# Side-chain replacements in a minibinder against a UstS-like glutathione S-transferase domain

A tryptophan near the end of the target chain marks this site, where a helix gives way to a short, methionine-containing tail. The target is a glutathione S-transferase UstS-like C-terminal domain-containing protein from leotiomyceta, possibly just one domain of it, and the minibinder has 85 residues.

Target: MDSTPIALFLESTYPAPPLTPPSGHDLAIQSRARAAVGPAFRTSITPRELRILSPRSQEYFRRTREAALGVQRLEELLEPPGKEEEVWRGVEGAMREVGEMMRTSKAEGPFVLGERPCQTDFWIAGALQAARVVDEGVWRRVVAFPGFAEVYGACEGWMGKMD

Starting binder: MSVDEIIDYIEKLLDDSDDDDVNAYITIESEEQFKEVLKKLRELLKKKEDIFLEKFLDIIITDKDGNIYYVLHFNPGLPIFFKEN

Computed backbone of the complex, before any changes:
Amino acid sequence: MDSTPIALFLESTYPAPPLTPPSGHDLAIQSRARAAVGPAFRTSITPRELRILSPRSQEYFRRTREAALGVQRLEELLEPPGKEEEVWRGVEGAMREVGEMMRTSKAEGPFVLGERPCQTDFWIAGALQAARVVDEGVWRRVVAFPGFAEVYGACEGWMGKMD
Amino acid sequence: MSVDEIIDYIEKLLDDSDDDDVNAYITIESEEQFKEVLKKLRELLKKKEDIFLEKFLDIIITDKDGNIYYVLHFNPGLPIFFKEN
């Protein structure tokens, strides 16, 4: 990804860009966070997402995801009983590891790079809020991890509804 | 930039990008412009619904001084909005 944000930042007149520029640490956090939650969201979010989509989007989403995942029905991802809990147990270690990475700059502030938010903070908080809209139970599982909880909390005051 | 130019810019990014992750950085000149951008962005979401089901899109909207005015985060199929208070 060539970063248009970096070019805009460099061309902008100081004094204040509102976001901390991208670095290796925040991008590593985002990459690892995607890898940790991916398997869990595939089981917990994907089959539940249908109920918040329009009928047209449901048809497209179901067709494409059932083909990609090799299932006849997305609901199979939550079957049999106990599968969801087993998947979440399987990602627990990775979730804890990336959660600790999110806390590296805790002394400086609540965001992954410290005092000011970066794009990774909003990506994490946005993904968590999207999960919450689909199923609050899934959101509750993620925010049980301290690093995720703290980033979500730091961004919560910035959240609003689309007018 | 005009409201129409802002919307055309976002649409072009969505159409031309090969990446699953797209970032747009927008400067607005007034709250009135921002409201019109949001209105037209809702229309664009309906027009490009399938693309929004496949891509993560971050739109960061700043005021003339560079302060964050708004952040739009699109997780596939679901827009999430952040606003500085």
């Amino acid at each position: 990804m060539d970063s248009t944000p970096i070019a805009l930042f460099l061309e902008s007149t100081y004094p204040a860009p509102p976001l901390t520029p991208p670095s290796g640490h925040d991008l590593a956090i985002q990459s690892r966070a995607r890898a940790a939650v991916g398997p869990a969201f595939r089981t917990s979010i994907t089959p539940r997402e249908l109920r918040i989509l329009s009928p047209r989007s449901q048809e497209y989403f179901r067709r494409t995801r059932e083909a990609a995942l090799g299932v006849q029905r997305l609901e199979e991802l939550l079957e049999p009983p106990g599968k969801e809990e087993e998947v979440w147990r399987g990602v627990e270690g990775a979730m804890r590891e990336v959660g600790e990475m999110m806390r590296t700059s805790k002394a400086e502030g609540p965001f992954v790079l410290g005092e000011r938010p970066c794009q990774t903070d909003f990506w994490i908080a946005g993904a968590l809020q999207a999960a919450r809209v689909v199923d609050e139970g899934v959101w509750r599982r993620v925010v049980a991890f301290p690093g995720f909880a703290e980033v979500y909390g730091a961004c919560e005051g910035w959240m609003g509804k689309m007018d | 930039m005009s409201v129409d130019e802002i919307i055309d810019y976002i649409e072009k990014l969505l159409d031309d990008s090969d990446d699953d992750d797209v970032n747009a950085y927008i400067t607005i000149e007034s709250e009135e412009q921002f409201k019109e951008v949001l209105k037209k962005l809702r229309e664009l979401l309906k027009k490009k619904e399938d693309i929004f089901l496949e891509k993560f899109l971050d739109i960061i909207i700043t005021d003339k001084d560079g302060n964050i005015y708004y952040v739009l985060h699109f997780n596939p199929g679901l827009p999430i909005f952040f606003k500085e208070n």

Nothing here is measured experimentally: all structures and binding effects are computational predictions. Each step makes one replacement in the incumbent, the best design up to that point, and is compared with it.

## Step 1: E49→K

With E49→K, the predicted affinity of the binder for the target falls. Binder E49, in helix 2, forms a salt bridge with target R56 and hydrogen bonds with S54 and S57. The variant cannot be placed reliably, so its contacts are unknown, but a positive charge facing R56 is a likely problem. The starting design remains the incumbent.

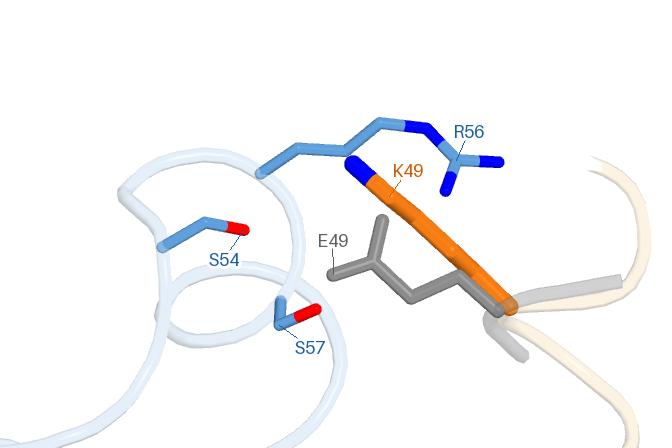
E49→K laid onto the earlier pose near target S54, R56 and S57, with the old side chain gray, the new one orange and target residues blue. Each close-up shows one of several predicted models, with close polar atoms joined by dashes; the text counts only contacts that most of the models share.

## Step 2: F82→W

With F82→W applied, binding to the target is presumably maintained. Binder F82, on strand 4, nestles among target F122, A125, G126, W158 and M159. The bulkier tryptophan rests against M162 instead, and the binder repositions. New contacts from binder I68 and V71 to target W158, and from binder L78 to V134, may compensate. The incumbent keeps F82.

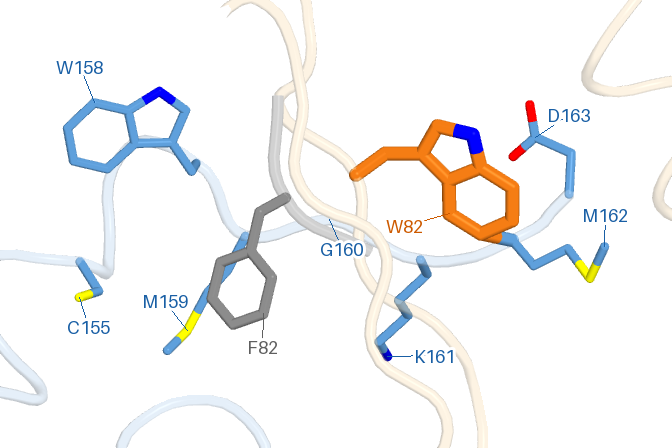
F82→W with target C155 and the stretch from W158 to D163.

## Step 3: Y25→F

Applied to this binder, Y25→F is predicted to be beneficial for binding. On strand 1, the tyrosine only grazes target L19 and Q119, whereas phenylalanine lies against target Y14 in an altered pose. Dropping a hydroxyl with no evident partner may make the ring easier to bury. This variant becomes the incumbent.

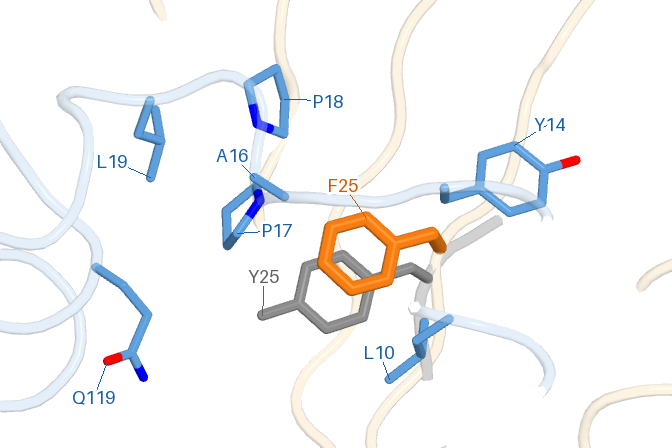
Y25→F with nearby target residues, including Y14, L19 and Q119.

## Step 4: E84→L

The expected effect of E84→L on affinity is beneficial. In the binder's terminal loop, glutamate pairs with target R116 and touches W158. Leucine gives up the salt bridge and, as the binder resettles, meets both F122 and W158. Covering these aromatic rings is apparently worth more than the charge pair. L84 is carried forward alongside F25.

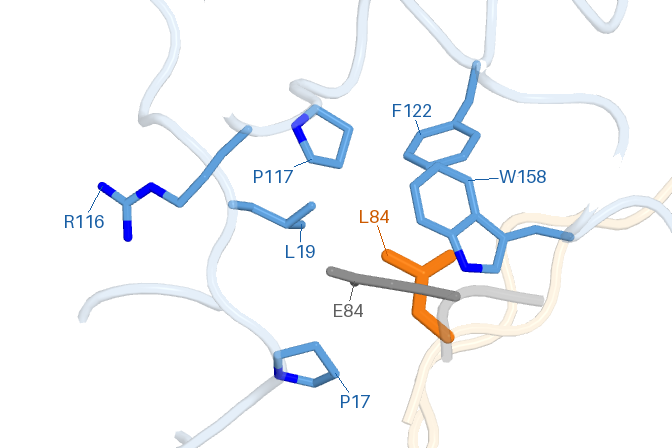
E84→L with target residues including R116, F122 and W158.

## Step 5: F82→L

With F82→L, the modelled affinity falls sharply. In the incumbent, the ring reaches target F122, A125, G126, C155, W158 and M159. Leucine retains only M159, and the binder moves. Since tryptophan is tolerated here, the position seems to need a large aromatic side chain, and hydrophobicity alone is not enough. F82 stays.

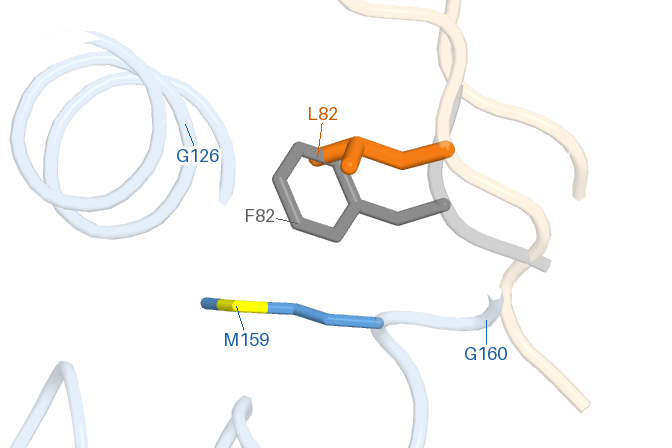
F82→L near target G126, M159 and G160, with the old binder laid onto the new pose.

## Step 6: I68→V

With I68→V applied, predicted binding is about the same. By now this binder loop residue only brushes target P17, and the shorter valine has no consistent partner. The pose changes, but there is probably little contact to lose. The incumbent is unchanged.

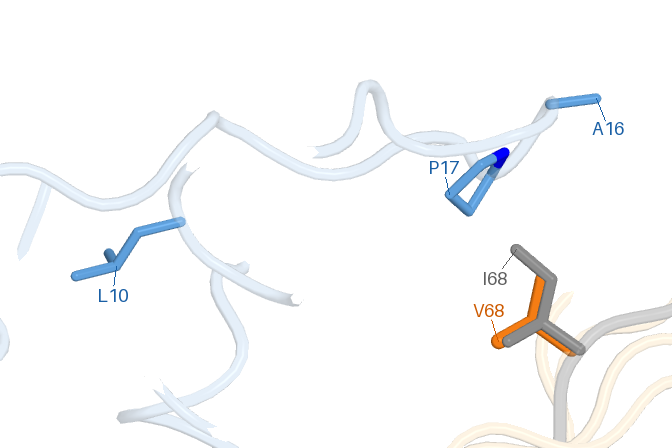
I68→V near target L10, A16 and P17.

## Step 7: P76→Q

P76→Q is predicted to benefit binding. The proline, in a binder loop, sits against target E49, I52 and L53, while glutamine makes only glancing contact with target E49 and R65. In the adjusted pose, binder D50 gains contact with target Y60, and binder R42 loses its contact with M162.

The local contacts do not explain the gain, though releasing proline's backbone constraint might let the binder seat better. Q76 joins the incumbent.

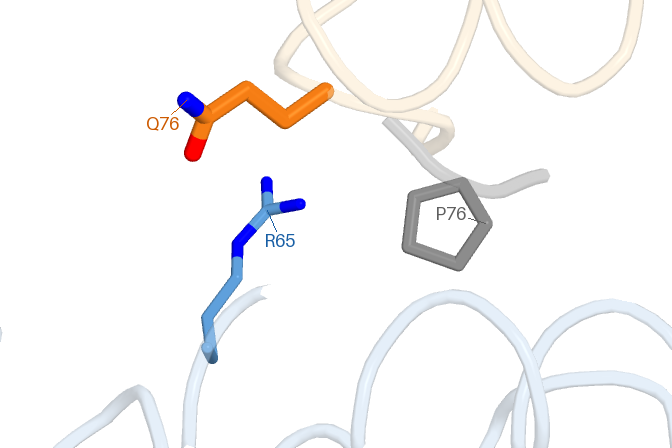
P76→Q near target R65, with the old binder laid onto the new pose.

## Step 8: D21→F

The computed effect of D21→F on affinity is favorable. On strand 1, aspartate makes a salt bridge with target R34 and a hydrogen bond with W123. Phenylalanine lies against those same residues, and a change of pose lets binder H73 hydrogen-bond to the backbone of target A127.

Arginine and tryptophan both offer flat surfaces to a ring, which may repay the lost polar bonds with less cost in shedding water. The incumbent now carries D21→F/Y25→F/P76→Q/E84→L.

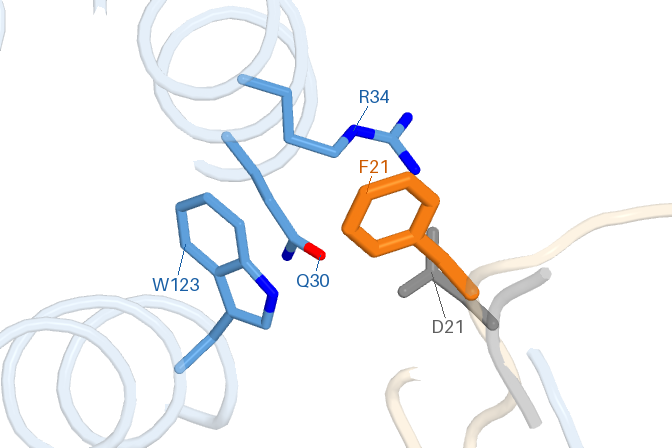
D21→F with target Q30, R34 and W123.

## Step 9: I80→W

With I80→W, predicted affinity drops steeply. Isoleucine on binder strand 4 fits against target G126, Q129 and A130. Tryptophan keeps Q129 but leaves the small residues for V133, M159, G160 and K161.

The displaced binder also gains a salt bridge from its D19 to target R34 and a contact from its R42 to M162, yet these do not rescue it. The ring is probably too bulky to sit close to the helix. I80 stays.

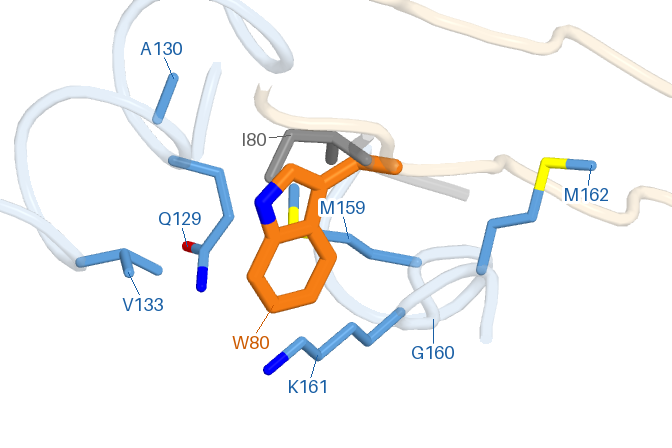
I80→W with target Q129, A130, V133 and M159 through M162.

## Step 10: E54→I

With E54→I applied, binding is presumably reduced. Binder E54, in helix 2, rests on target Y60, hydrogen-bonds to it and pairs with R65. Isoleucine, in a shifted pose, keeps only the nonpolar contact with Y60. Here the carboxylate's interactions seem to matter more than added hydrophobic surface, and E54 is retained.

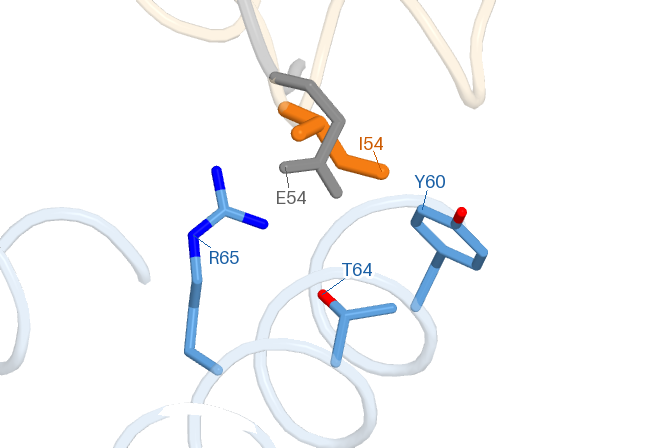
E54→I with target Y60, T64 and R65.

## Step 11: L84→I

Applied to this binder, L84→I is predicted to be neutral. Both isomers contact target F122 and W158. This suggests that the patch rewards an aliphatic side chain of this size without much regard to branching. The incumbent keeps leucine.

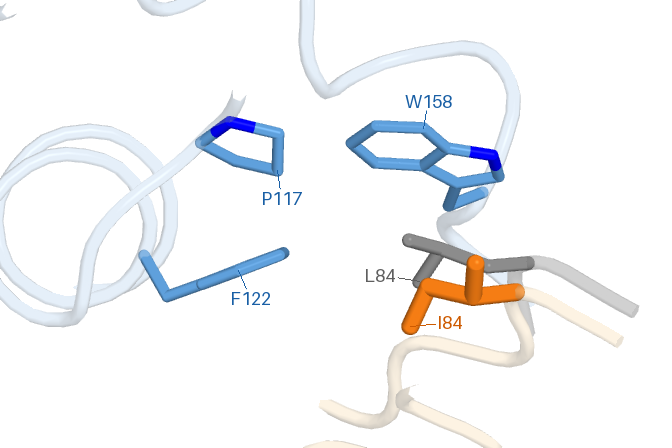
L84→I with target P117, F122 and W158.

## Step 12: L53→E

The expected effect of L53→E on affinity is strongly detrimental. Binder L53, in helix 2, lies against target S57 and Y60, and its backbone hydrogen-bonds to R65. Glutamate exchanges all this for a hydrogen bond to Y60.

The binder rearranges, and its E54 loses its own bond to Y60 while its N23 and I60 let go of target Q119. New contacts, including binder Y70 with target Q119 and F122, do not make up for it. A charge likely fits poorly in this close-packed spot, so L53 stays.

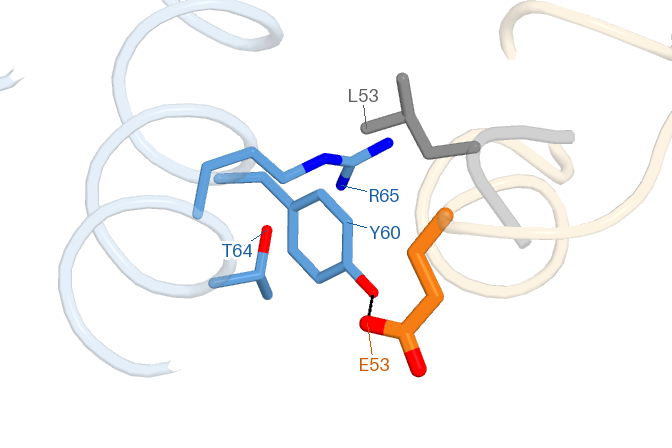
L53→E near target Y60, T64 and R65, with the old binder laid onto the new pose.

## Step 13: Q76→D

With Q76→D, the computed affinity falls a long way. Where glutamine just skims target E49 and R65, aspartate presses against target E49, bringing negative charges together. Repulsion is a plausible cause, and neither proline nor glutamine would suffer it.

As the binder moves, its F21 leaves target R34 and W123 and its N23 loses the bond to Q119, although its Y70 and F74 find new contacts. Q76 is retained.

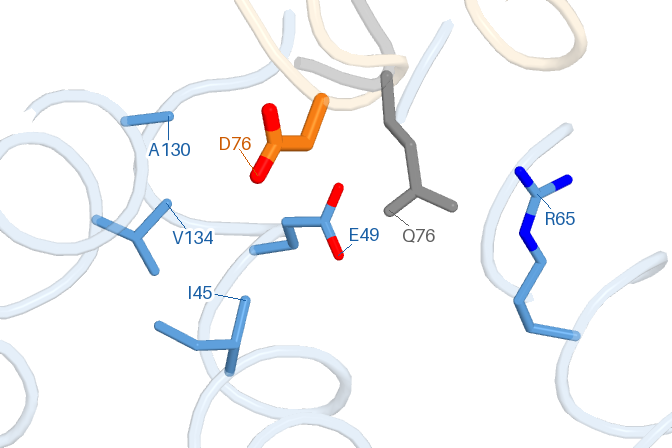
Q76→D with target residues including E49 and R65.

## Step 14: R42→K

With R42→K applied, binding is presumably maintained. Arginine in binder helix 2 has only marginal contact with target M162 and D163, and lysine with D163 alone. The pose shifts, but preserving the charge at a peripheral position seems to change little else. The incumbent stands.

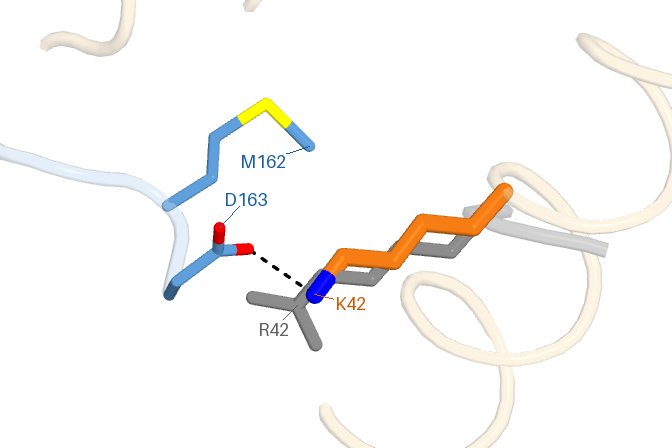
R42→K near target M162 and D163.

## Step 15: F82→L

Applied to the current incumbent, F82→L is predicted to be highly detrimental. Phenylalanine still occupies the pocket running from target F122 to M159, and this time the leucine variant yields no trustworthy arrangement to inspect. The replacements accepted since step 5 evidently do not make the ring dispensable. F82 stays.

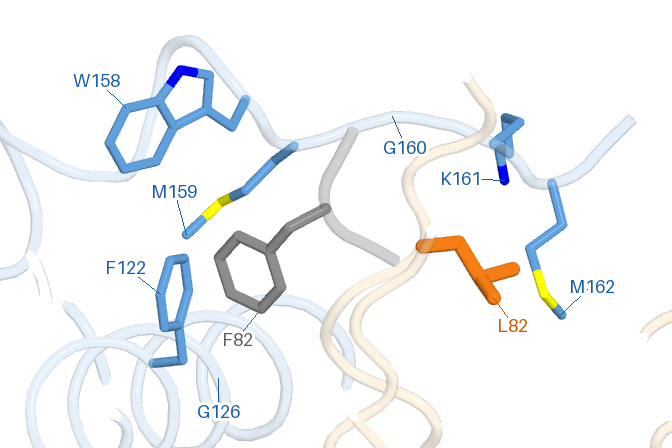
F82→L laid onto the earlier pose, with target residues including F122, G126, W158 and M159.

## Step 16: D16→P

The predicted effect of D16→P on affinity is detrimental. Neither residue at this position in binder helix 1 holds a lasting contact with the target, so the effect is probably indirect, perhaps through proline distorting the helix.

In the new pose, binder F21 loses target W123, and binder E49 loses its bonds to R56 and S57. Fresh contacts with target M162 and R116 do not offset this. D16 is kept.

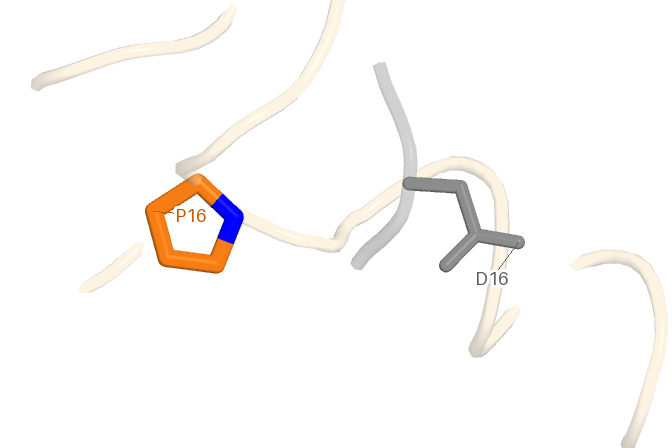
D16→P with the old binder laid onto the new pose and no target residue close enough to draw.

## Step 17: K83→W

With K83→W, the modelled affinity falls. Either residue on binder strand 4 makes the same backbone-to-backbone hydrogen bond with target W158, so the large ring adds no contact. The binder shifts and its L72 loses target M162, which may contribute, though the contacts offer no fuller explanation. K83 stays.

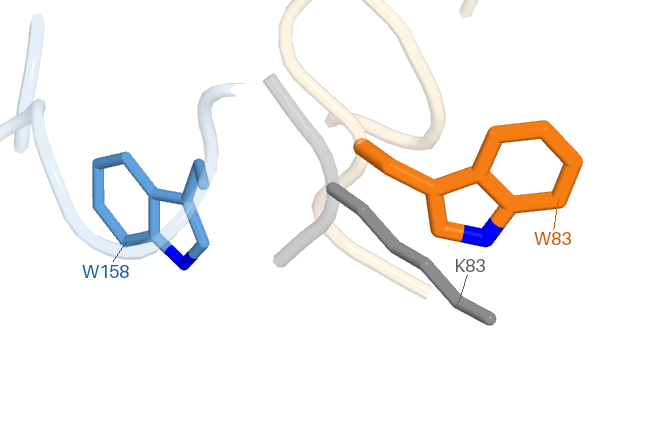
K83→W beside target W158.

## The final design and what the target favors

The best design overall is the incumbent from step 8, carrying D21→F/Y25→F/P76→Q/E84→L. It is predicted to bind far better than the starting design, with a confidently modelled interface.

Final binder: MSVDEIIDYIEKLLDDSDDDFVNAFITIESEEQFKEVLKKLRELLKKKEDIFLEKFLDIIITDKDGNIYYVLHFNQGLPIFFKLN

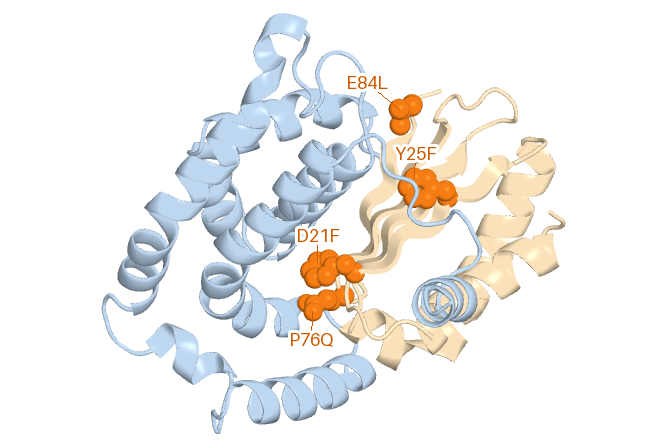
The final complex, with the target pale blue, the binder pale orange and side chains that differ from the start as orange spheres.

The predictions favor a largely hydrophobic face against the target helices bearing F122 and W158. Binder position 82 wants an aromatic ring, with phenylalanine filling the pocket and tryptophan tolerated in a different pose. Position 80 prefers compact isoleucine over tryptophan against target G126 and A130, and position 84 takes leucine or isoleucine against F122 and W158. Binder F81 and K83 add backbone hydrogen bonds to target G160 and W158.

On binder strand 1, phenylalanine is favored at 21, against target R34 and W123, and at 25, which ends up against Q119. Binder helix 2 calls for mixed chemistry: glutamate at 49 facing target R56, glutamate at 54 facing Y60 and R65, and leucine at 53 between them. Neutral glutamine does best of the residues tried at 76, while the conservative replacements at 42 and 68 make little difference.

The predictions argue against a positive charge at binder 49, a negative one at 53 or 76, isoleucine at 54, leucine at 82, tryptophan at 80 or 83, and proline at 16. Trading a salt bridge for a hydrophobic side chain is favored at 21 and 84, where the newcomer lies against the target's aromatic rings, but not at 54, where it gains no new partner.